A lysine on a surface loop is the landmark of this site on ThiS, a thiamine biosynthesis protein from Leptospirillum. The binder is a 122-residue nanobody whose CDR3 loop gathers around that lysine. All structures and binding changes described here are computed by a model, and none has been measured.

Target sequence: MDPEIHLSIPHPERTLTVVNHQTGTTLHLKPVKTVQALLRVLGLTPETVLVIQEDALLCDDDPLDPERPVEVRPVISGGSRP

Starting nanobody: QVQLQESGGGSVQAGGSLKLSCAASGRTSGIVEMGWFRQAPGQDREFVATILINGATYYADSVKGRFTISRDNAKNTGYLQMNSLKPEDTAVYYCAADTADSDYWDDEFDYWGQGTQVTVSS

The predicted pose of the binder on its target:
């Protein structure tokens, strides 16, 4: 098997930093492609969290920048309900 | 399945410009990233530029400031505007695409065009 036959953007072996304010933790994950993929990996439902990168609120279909931290915040702390 | 077709290649003198196009067809709604790579004779294929569906762009250092990647989502077409061309830019240029069918970025683009020749004369 030649693993480089489909090469290759330079995805260096980076870790996506996820600051999860819902749990108070910082995670270092394999970079995922989209917000939807992130939430699937974290086991979170989209209705319960806000996903923020570079100070922008992201939608489920939005790609993630693999070189920048992403924040996950609970919707409750965003003020829609206690 | 996605098919990619490059166009716009050709010969140009140093200092000139070319604009490459990459038309995507098939299941294009899942494309999250389009990119351009190039391969000169006797060299490995190298990264040139990539654009994510949200518009974020990344460039190889060798082309920063001279090349601009863009895409038109309505036409499912990516573009590479190449300005201030140099003889060392001579290569076959390949369009590539990756989709959201898988969750993780890896070092692979799943879909590739057949390439278009760019030749820059001194």
């Amino acid at each position: 098997m030649d693993p480089e036959i489909h090469l290759s953007i330079p995805h260096p072996e980076r870790t996506l930093t996820v600051v999860n304010h819902q749990t108070g933790t910082t995670l270092h994950l394999k970079p995922v492609k989209t917000v939807q993929a992130l939430l699937r990996v974290l086991g979170l439902t989209p209705e319960t969290v806000l996903v923020i990168q570079e100070d922008a609120l992201l939608c489920d279909d939005d790609p993630l920048d693999p070189e920048r931290p992403v924040e996950v915040r609970p919707v409750i702390s965003g003020g829609s309900r206690p | 399945q996605v098919q990619l077709q490059e166009s716009g290649g050709g010969s140009v003198q140093a200092g000139g410009s070319l604009k490459l196009s990459c038309a995507a067809s098939g299941r294009t709604s899942g494309i999250v990233e389009m990119g351009w790579f190039r391969q000169a004779p006797g060299q490995d294929r190298e990264f040139v530029a990539t654009i994510l569906i949200n518009g974020a762009t990344y460039y190889a250092d060798s082309v920063k400031g001279r090349f601009t990647i863009s895409r038109d989502n309505a036409k499912n077409t990516g573009y590479l505007q190449m300005n201030s061309l140099k003889p060392e830019d001579t290569a076959v240029y390949y369009c590539a695409a990756d989709t959201a069918d898988s969750d993780y970025w890896d070092d692979e683009f799943d879909y590739w065009g057949q390439g278009t020749q760019v030749t820059v004369s001194s």

At the start, target K33 forms a salt bridge with binder D98 and hydrogen bonds with binder T99, S102 and D103. Binder Y104 and W105 lie along the same target loop, while binder F37, F47, F109 and W112 cover a nonpolar patch made of target L7, I9 and P10. CDR2 meets target P63 through I53. Every edit is to the binder, and each variant is built on and compared with the best design so far, called the reference.

Relative to the reference, T99→P + D107→N is predicted to strongly disfavor complex formation. The model cannot place this variant reliably, so only the old contacts offer clues. The backbone of binder T99 bonds to target K33, whereas D107 only grazes the target around I9. Proline restricts the backbone and lacks an amide hydrogen, so it may distort CDR3, but the two edits cannot be separated.

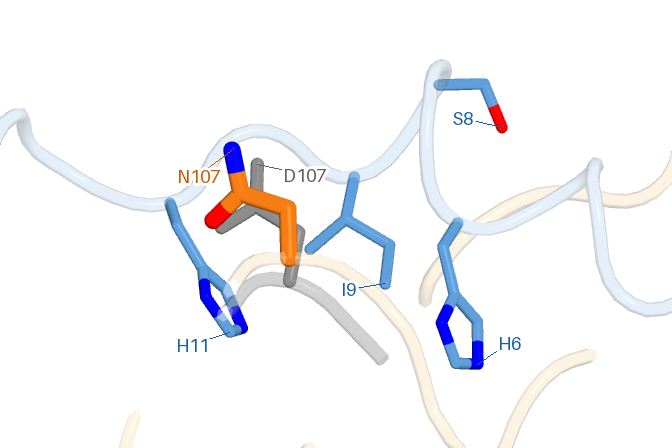
D107→N near target H6, S8, I9 and H11, with the old side chain in gray, the new one in orange and target residues in blue. Only one of the repeated predictions is pictured each time, with dashes for its possible hydrogen bonds; the discussion ignores those that don't recur across predictions.

The predicted affinity of the N54→R variant comes out ahead of the reference. In CDR2, the asparagine only skims target P63. The longer, positive arginine lies along target P63, L64 and D65 and forms a salt bridge with target E54, so both reach and charge plausibly help on this acidic surface. Binder Y58 also gains contact with target P12, while binder Y104 and E108 lose target V41 and H6, respectively. N54→R is carried forward.

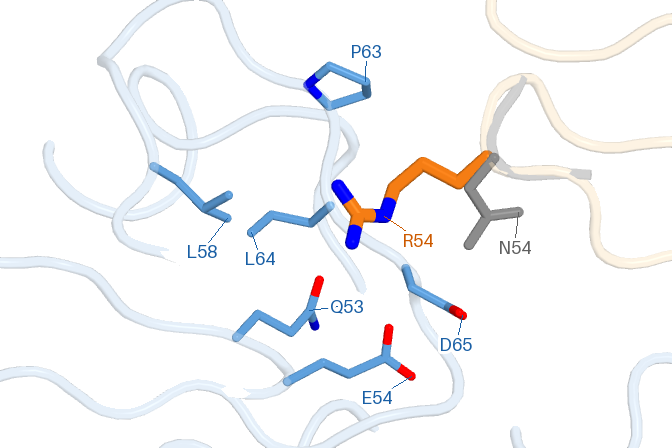
N54→R beside target Q53, E54, P63, L64 and D65.

For L52→F + D98→W + Y104→D, computed affinity is far lower, and no dependable complex emerges. In the reference, binder L52 touches target P66, D98 pairs with target K33, and Y104 rests against target K30 and V32. The edits enlarge a CDR2 side chain, remove the lysine's charge partner and replace a packing ring with a small acid. Any of these could contribute.

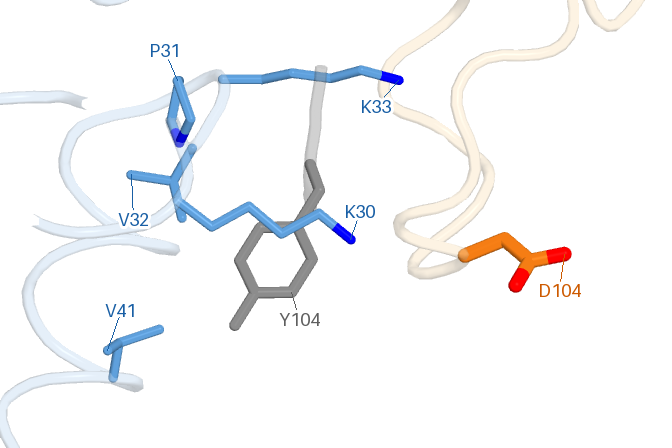
Y104→D with target K30, P31, V32, K33 and V41.

The D103→R variant is expected to bind much less strongly. This CDR3 position keeps its backbone bond to target K33, but its salt bridge with target R40 gives way to two positive charges close together. Repulsion in this arrangement is a likely cost, which new packing against target V32 apparently cannot repay. Binder R54 also loses contact with target L64.

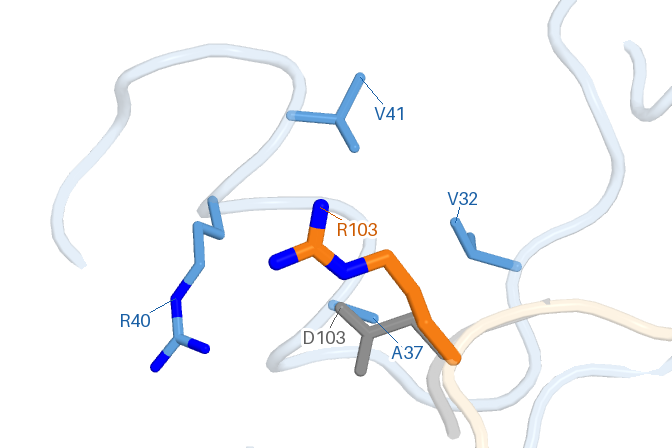
D103→R beside target V32, A37, R40 and V41.

Y59→V appears inconsequential for predicted binding, and the reference stands. This CDR2 tyrosine only brushes target P10, and valine makes no lasting contact, so there is probably little to gain or lose.

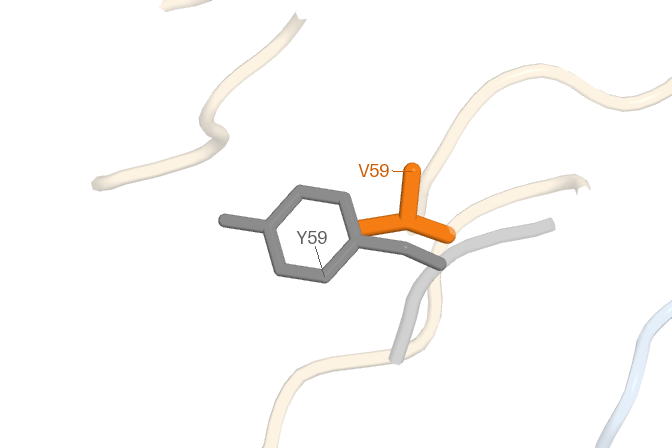
Y59→V, with no target residue near enough to be drawn.

In the model, Y58→D seems to disfavor complex formation. Unlike its neighbor, binder Y58 is well engaged, lying against target P10, H11 and P12 and hydrogen bonding to target E67. Aspartate retains only a glancing touch on P10. Losing the ring's surface and the hydrogen bond probably explains the decline, and an acid is also an unpromising neighbor for E67.

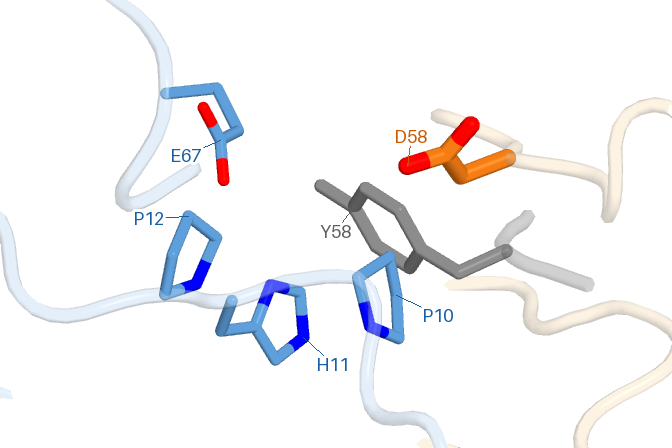
Y58→D with target P10, H11, P12 and E67.

The modelled affinity of the E33→D variant comes out far behind the reference. In CDR1, binder E33 hydrogen bonds to target H11. Aspartate has the same charge but is one carbon shorter, and it loses that bond and scarcely reaches target I9. Elsewhere, binder R54 loses target L64 and binder Y104 regains target V41. Reach may matter here, though these modest shifts do not fully explain so large a drop.

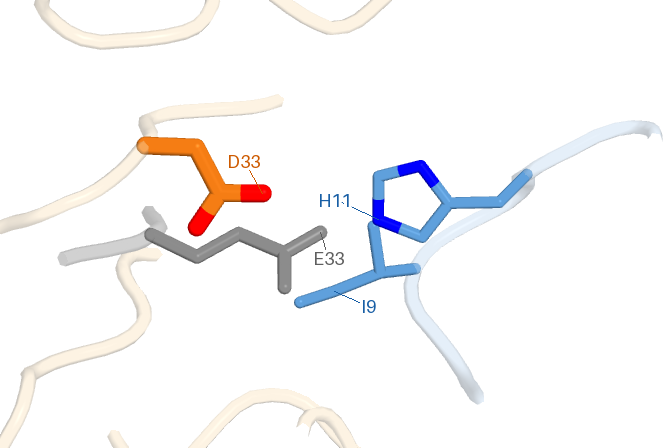
E33→D near target I9 and H11.

For A56→R + W105→Y, predicted affinity is higher. Binder A56 has no stable contact, whereas arginine extends from CDR2 to form salt bridges with target D65 and E67, despite the nearby positive charge of target R68. In CDR3, tyrosine preserves the tryptophan's packing against target P31, V32, K33 and P66, and it hydrogen bonds to the target backbone at P31 and L64 instead of V32. Either edit could supply the gain, which comes even though binder E33 loses its bond to target H11. Both are carried forward.

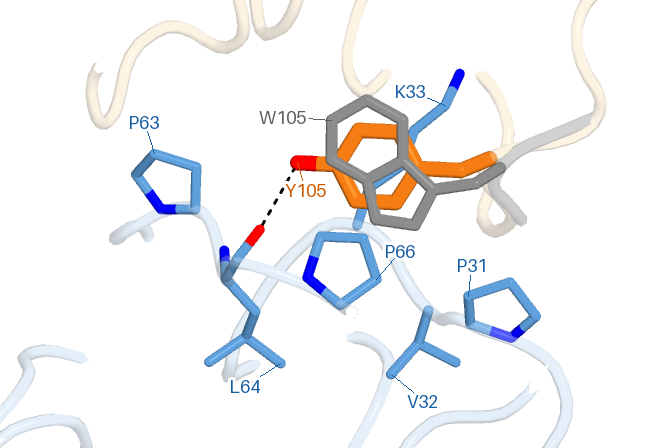
W105→Y among target P31, V32, K33, P63, L64 and P66.

The E108→R variant is expected to bind about as strongly as the reference and is not kept. The CDR3 glutamate has no persistent partner at this stage, and arginine finds a salt bridge with target E4. A new charge pair need not improve a design, perhaps because its attraction only offsets the cost of displacing water and fixing a flexible side chain.

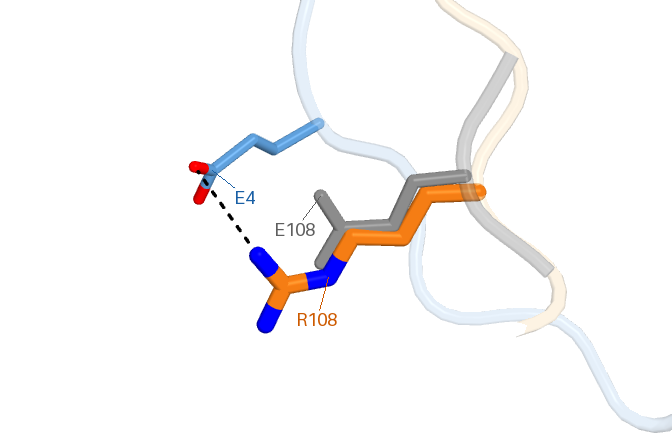
E108→R beside target E4.

Y58→T + D103→L + D107→E appears detrimental to modelled binding. Threonine gives up the tyrosine's packing and its hydrogen bond to target E67. Leucine keeps the backbone bond to target K33 but cannot pair with target R40. Binder D107, which by now touches target I9 and pairs with target R14, loses both on becoming glutamate. Framework contacts with target L7, I9 and P10 also disappear, leaving no single edit to blame.

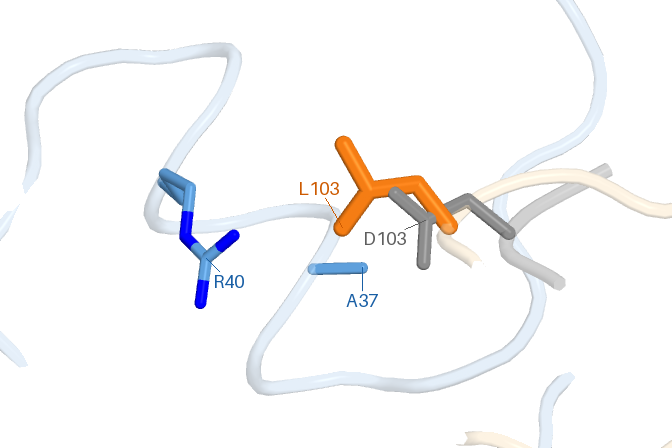
D103→L near target A37 and R40.

Relative to the reference, I53→T + Y58→H + D103→R is predicted to favor complex formation. Threonine still meets target P63, and histidine retains an aromatic ring against target H11 and a hydrogen bond to target E67. Binder R103 keeps the backbone bond to target K33 and lies against target V32 and V41. New salt bridges join binder E33 to target R14 and binder R56 to target E54.

D103→R fares badly alone in an earlier reference, but here it shows no close approach to target R40, which suggests that its effect depends on where the side chain settles. All three edits are carried forward, with their individual contributions unknown.

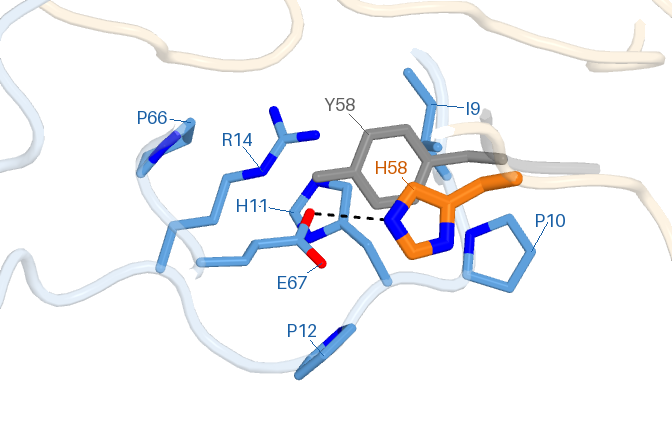
Y58→H with target I9, H11, R14, P66 and E67.

The computed affinity of the T50→N + D110→H variant comes out behind. Asparagine in CDR2 packs more fully against target I9 than threonine does, while CDR3 position 110 has no regular contact in either form. However, binder D107 loses its packing against target I9 and H11, and binder E33 loses its salt bridge to target R14. The local gain may come at the expense of the surrounding contacts.

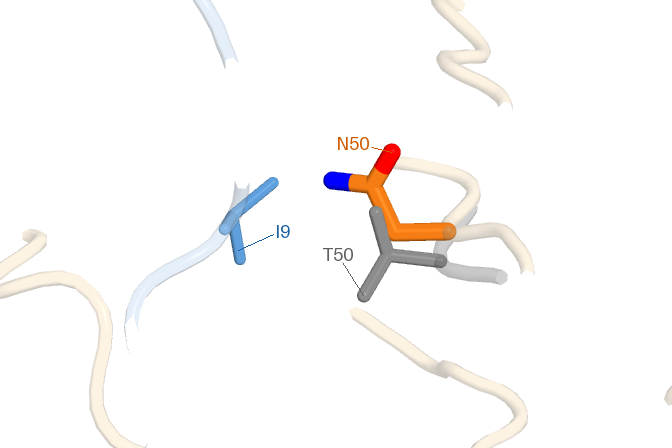
T50→N beside target I9.

For R54→N + D98→L, modelled affinity is far lower. Asparagine hydrogen bonds to target D65 but lacks the arginine's contacts with target Q53, E54, P63 and L64. Leucine still touches target K33 without balancing its charge, and binder D107 loses its salt bridge to target R14. An enclosed lysine deprived of its acidic partner is a plausible cause, although this variant does not isolate it.

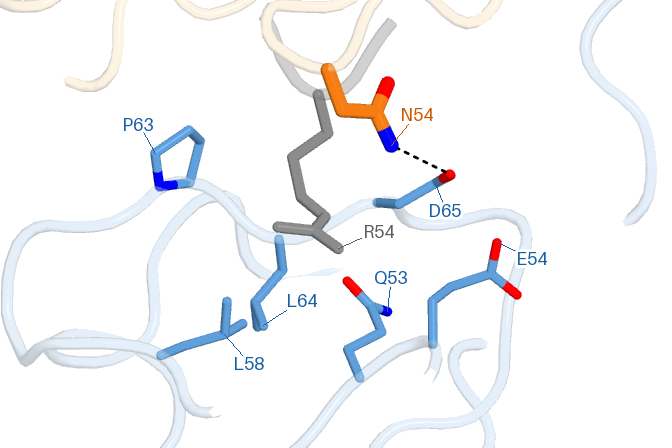
R54→N with target Q53, E54, P63, L64 and D65.

The V32→S + R54→Y + D98→N variant is predicted to bind much less strongly, and its position on the target is too uncertain for contacts to be read. In the reference, binder V32 in CDR1 sits against target K33 and P63, and serine offers less nonpolar surface for that role. The other edits remove the charges that pair with target E54 and K33. The losses may compound one another.

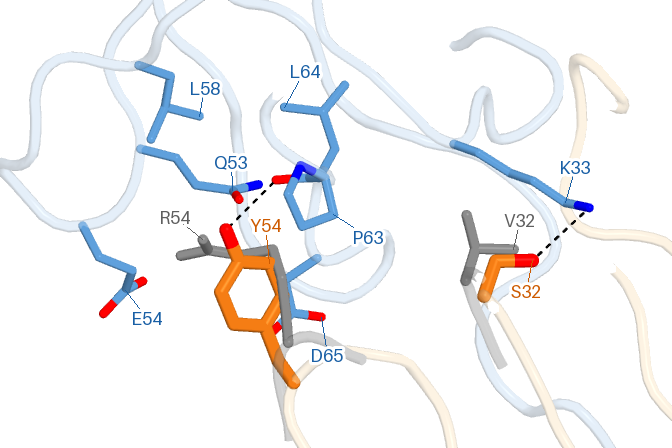
V32→S + R54→Y near target K33, Q53, E54, P63 and D65.

R56→T + Y104→D + F109→L appears severely detrimental to predicted binding, with no trustworthy bound structure. The edits touch separate parts of the reference interface: binder R56 pairs with target E54, D65 and E67, Y104 covers target K30, P31 and V32, and F109 meets target I9. Each replacement is smaller, so both charge pairing and packing probably suffer.

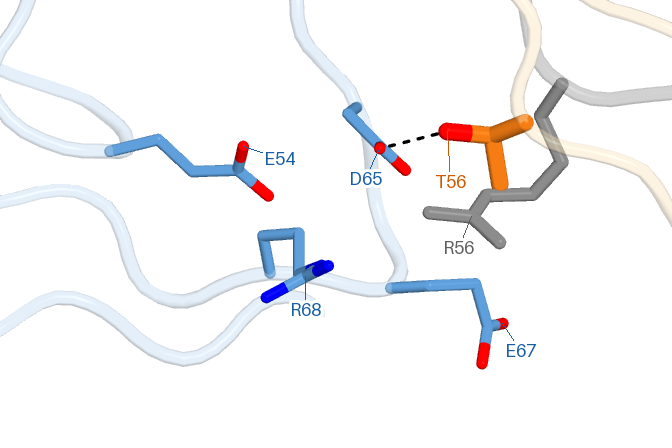
R56→T beside target E54, D65, E67 and R68.

Set against the reference, T99→A + Y104→L + Y111→F seems to strongly disfavor complex formation in the model, which settles on no reliable arrangement. Of these CDR3 residues, Y111 has no consistent target contact, and T99 bonds to target K33 through its backbone, as alanine could in principle. Suspicion therefore falls on losing the Y104 ring, although an effect of the other edits on loop shape remains possible.

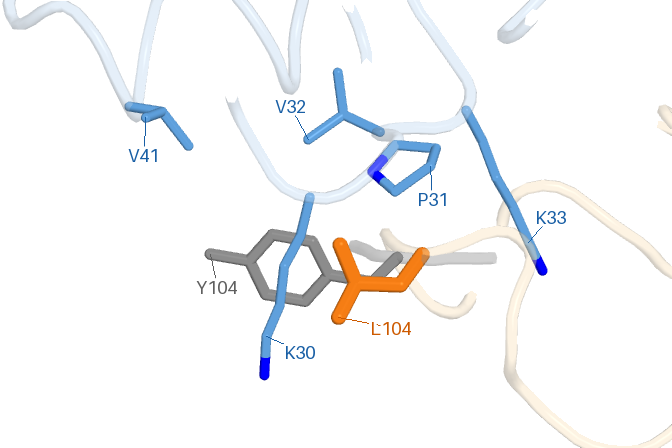
Y104→L with target K30, P31, V32, K33 and V41.

The predicted affinity of the R54→F variant comes out behind the reference. Phenylalanine preserves the packing against target P63, L64 and D65, but it cannot hydrogen bond to target Q53 or pair with target E54. Binder R56 loses its bridge to that glutamate as well. A rigid nonpolar ring seems poorly suited to these polar surroundings.

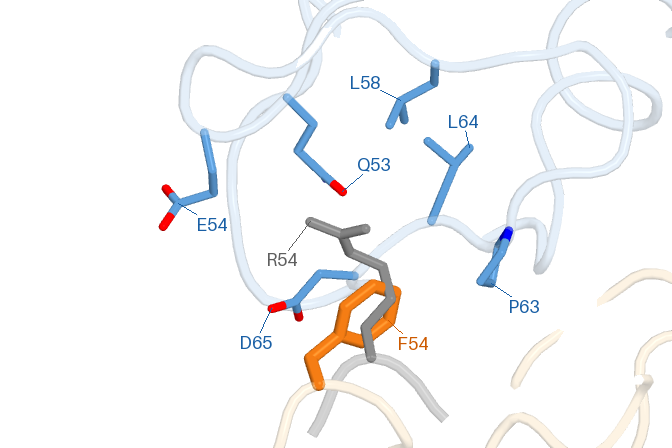
R54→F beside target Q53, E54, P63, L64 and D65.

For R54→S, computed affinity is similar, and the reference stays. Serine gives up most of the arginine's contacts but touches target D65 and hydrogen bonds to it. The salt bridge from binder position 54 is thus dispensable in this setting, possibly because binder R56, absent when N54→R brought its gain, now engages the same acidic patch.

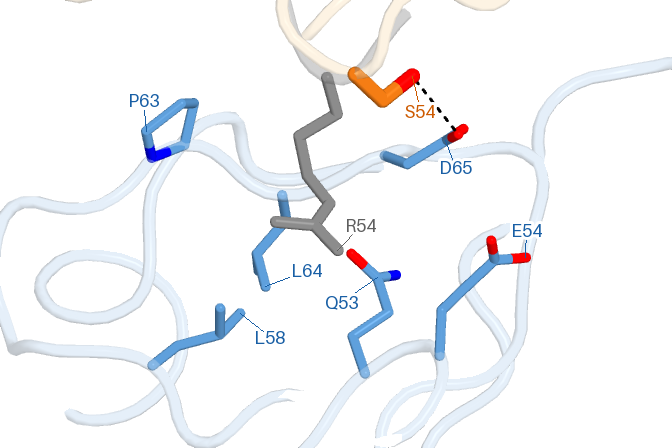
R54→S beside target Q53, E54, P63, L64 and D65.

The best design overall carries I53→T + N54→R + A56→R + Y58→H + D103→R + W105→Y. It is predicted to bind far better than the starting nanobody, and its interface is modelled with confidence.

Final nanobody: QVQLQESGGGSVQAGGSLKLSCAASGRTSGIVEMGWFRQAPGQDREFVATILTRGRTHYADSVKGRFTISRDNAKNTGYLQMNSLKPEDTAVYYCAADTADSRYYDDEFDYWGQGTQVTVSS

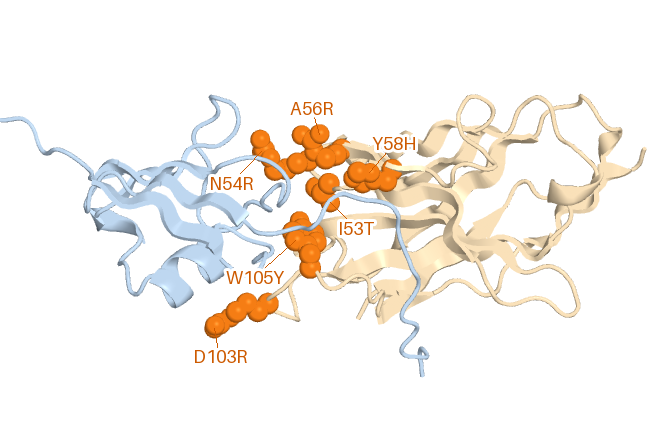
The whole final complex, with the target in pale blue, the binder in pale orange and the side chains that differ from the start as orange spheres.

The predictions favor a binder that surrounds target K33, with an acid at binder position 98 and hydrogen bonds from positions 99, 102 and 103. They also favor aromatic rings at binder 104 and 105 along the same target loop. Every variant that alters binder D98, T99 or Y104 fares far worse, though always in company with other edits. Binder 103 can hold aspartate or, in a suitable setting, an arginine that stays clear of target R40.

Facing target E54, D65 and E67, the predictions favor a positive, hydrogen-bonding CDR2, with arginine at 56, arginine or serine at 54, and a polar aromatic such as tyrosine or histidine at 58. The best design also keeps binder E33 and D107 paired with target R14, and binder F37, F47, F109 and W112 over the target's nonpolar residues from I5 to P10. The edits to avoid, by these predictions, are shortening binder E33, placing a nonpolar ring at 54, removing the ring at 58 or 104, and leaving target K33 without its acidic partner.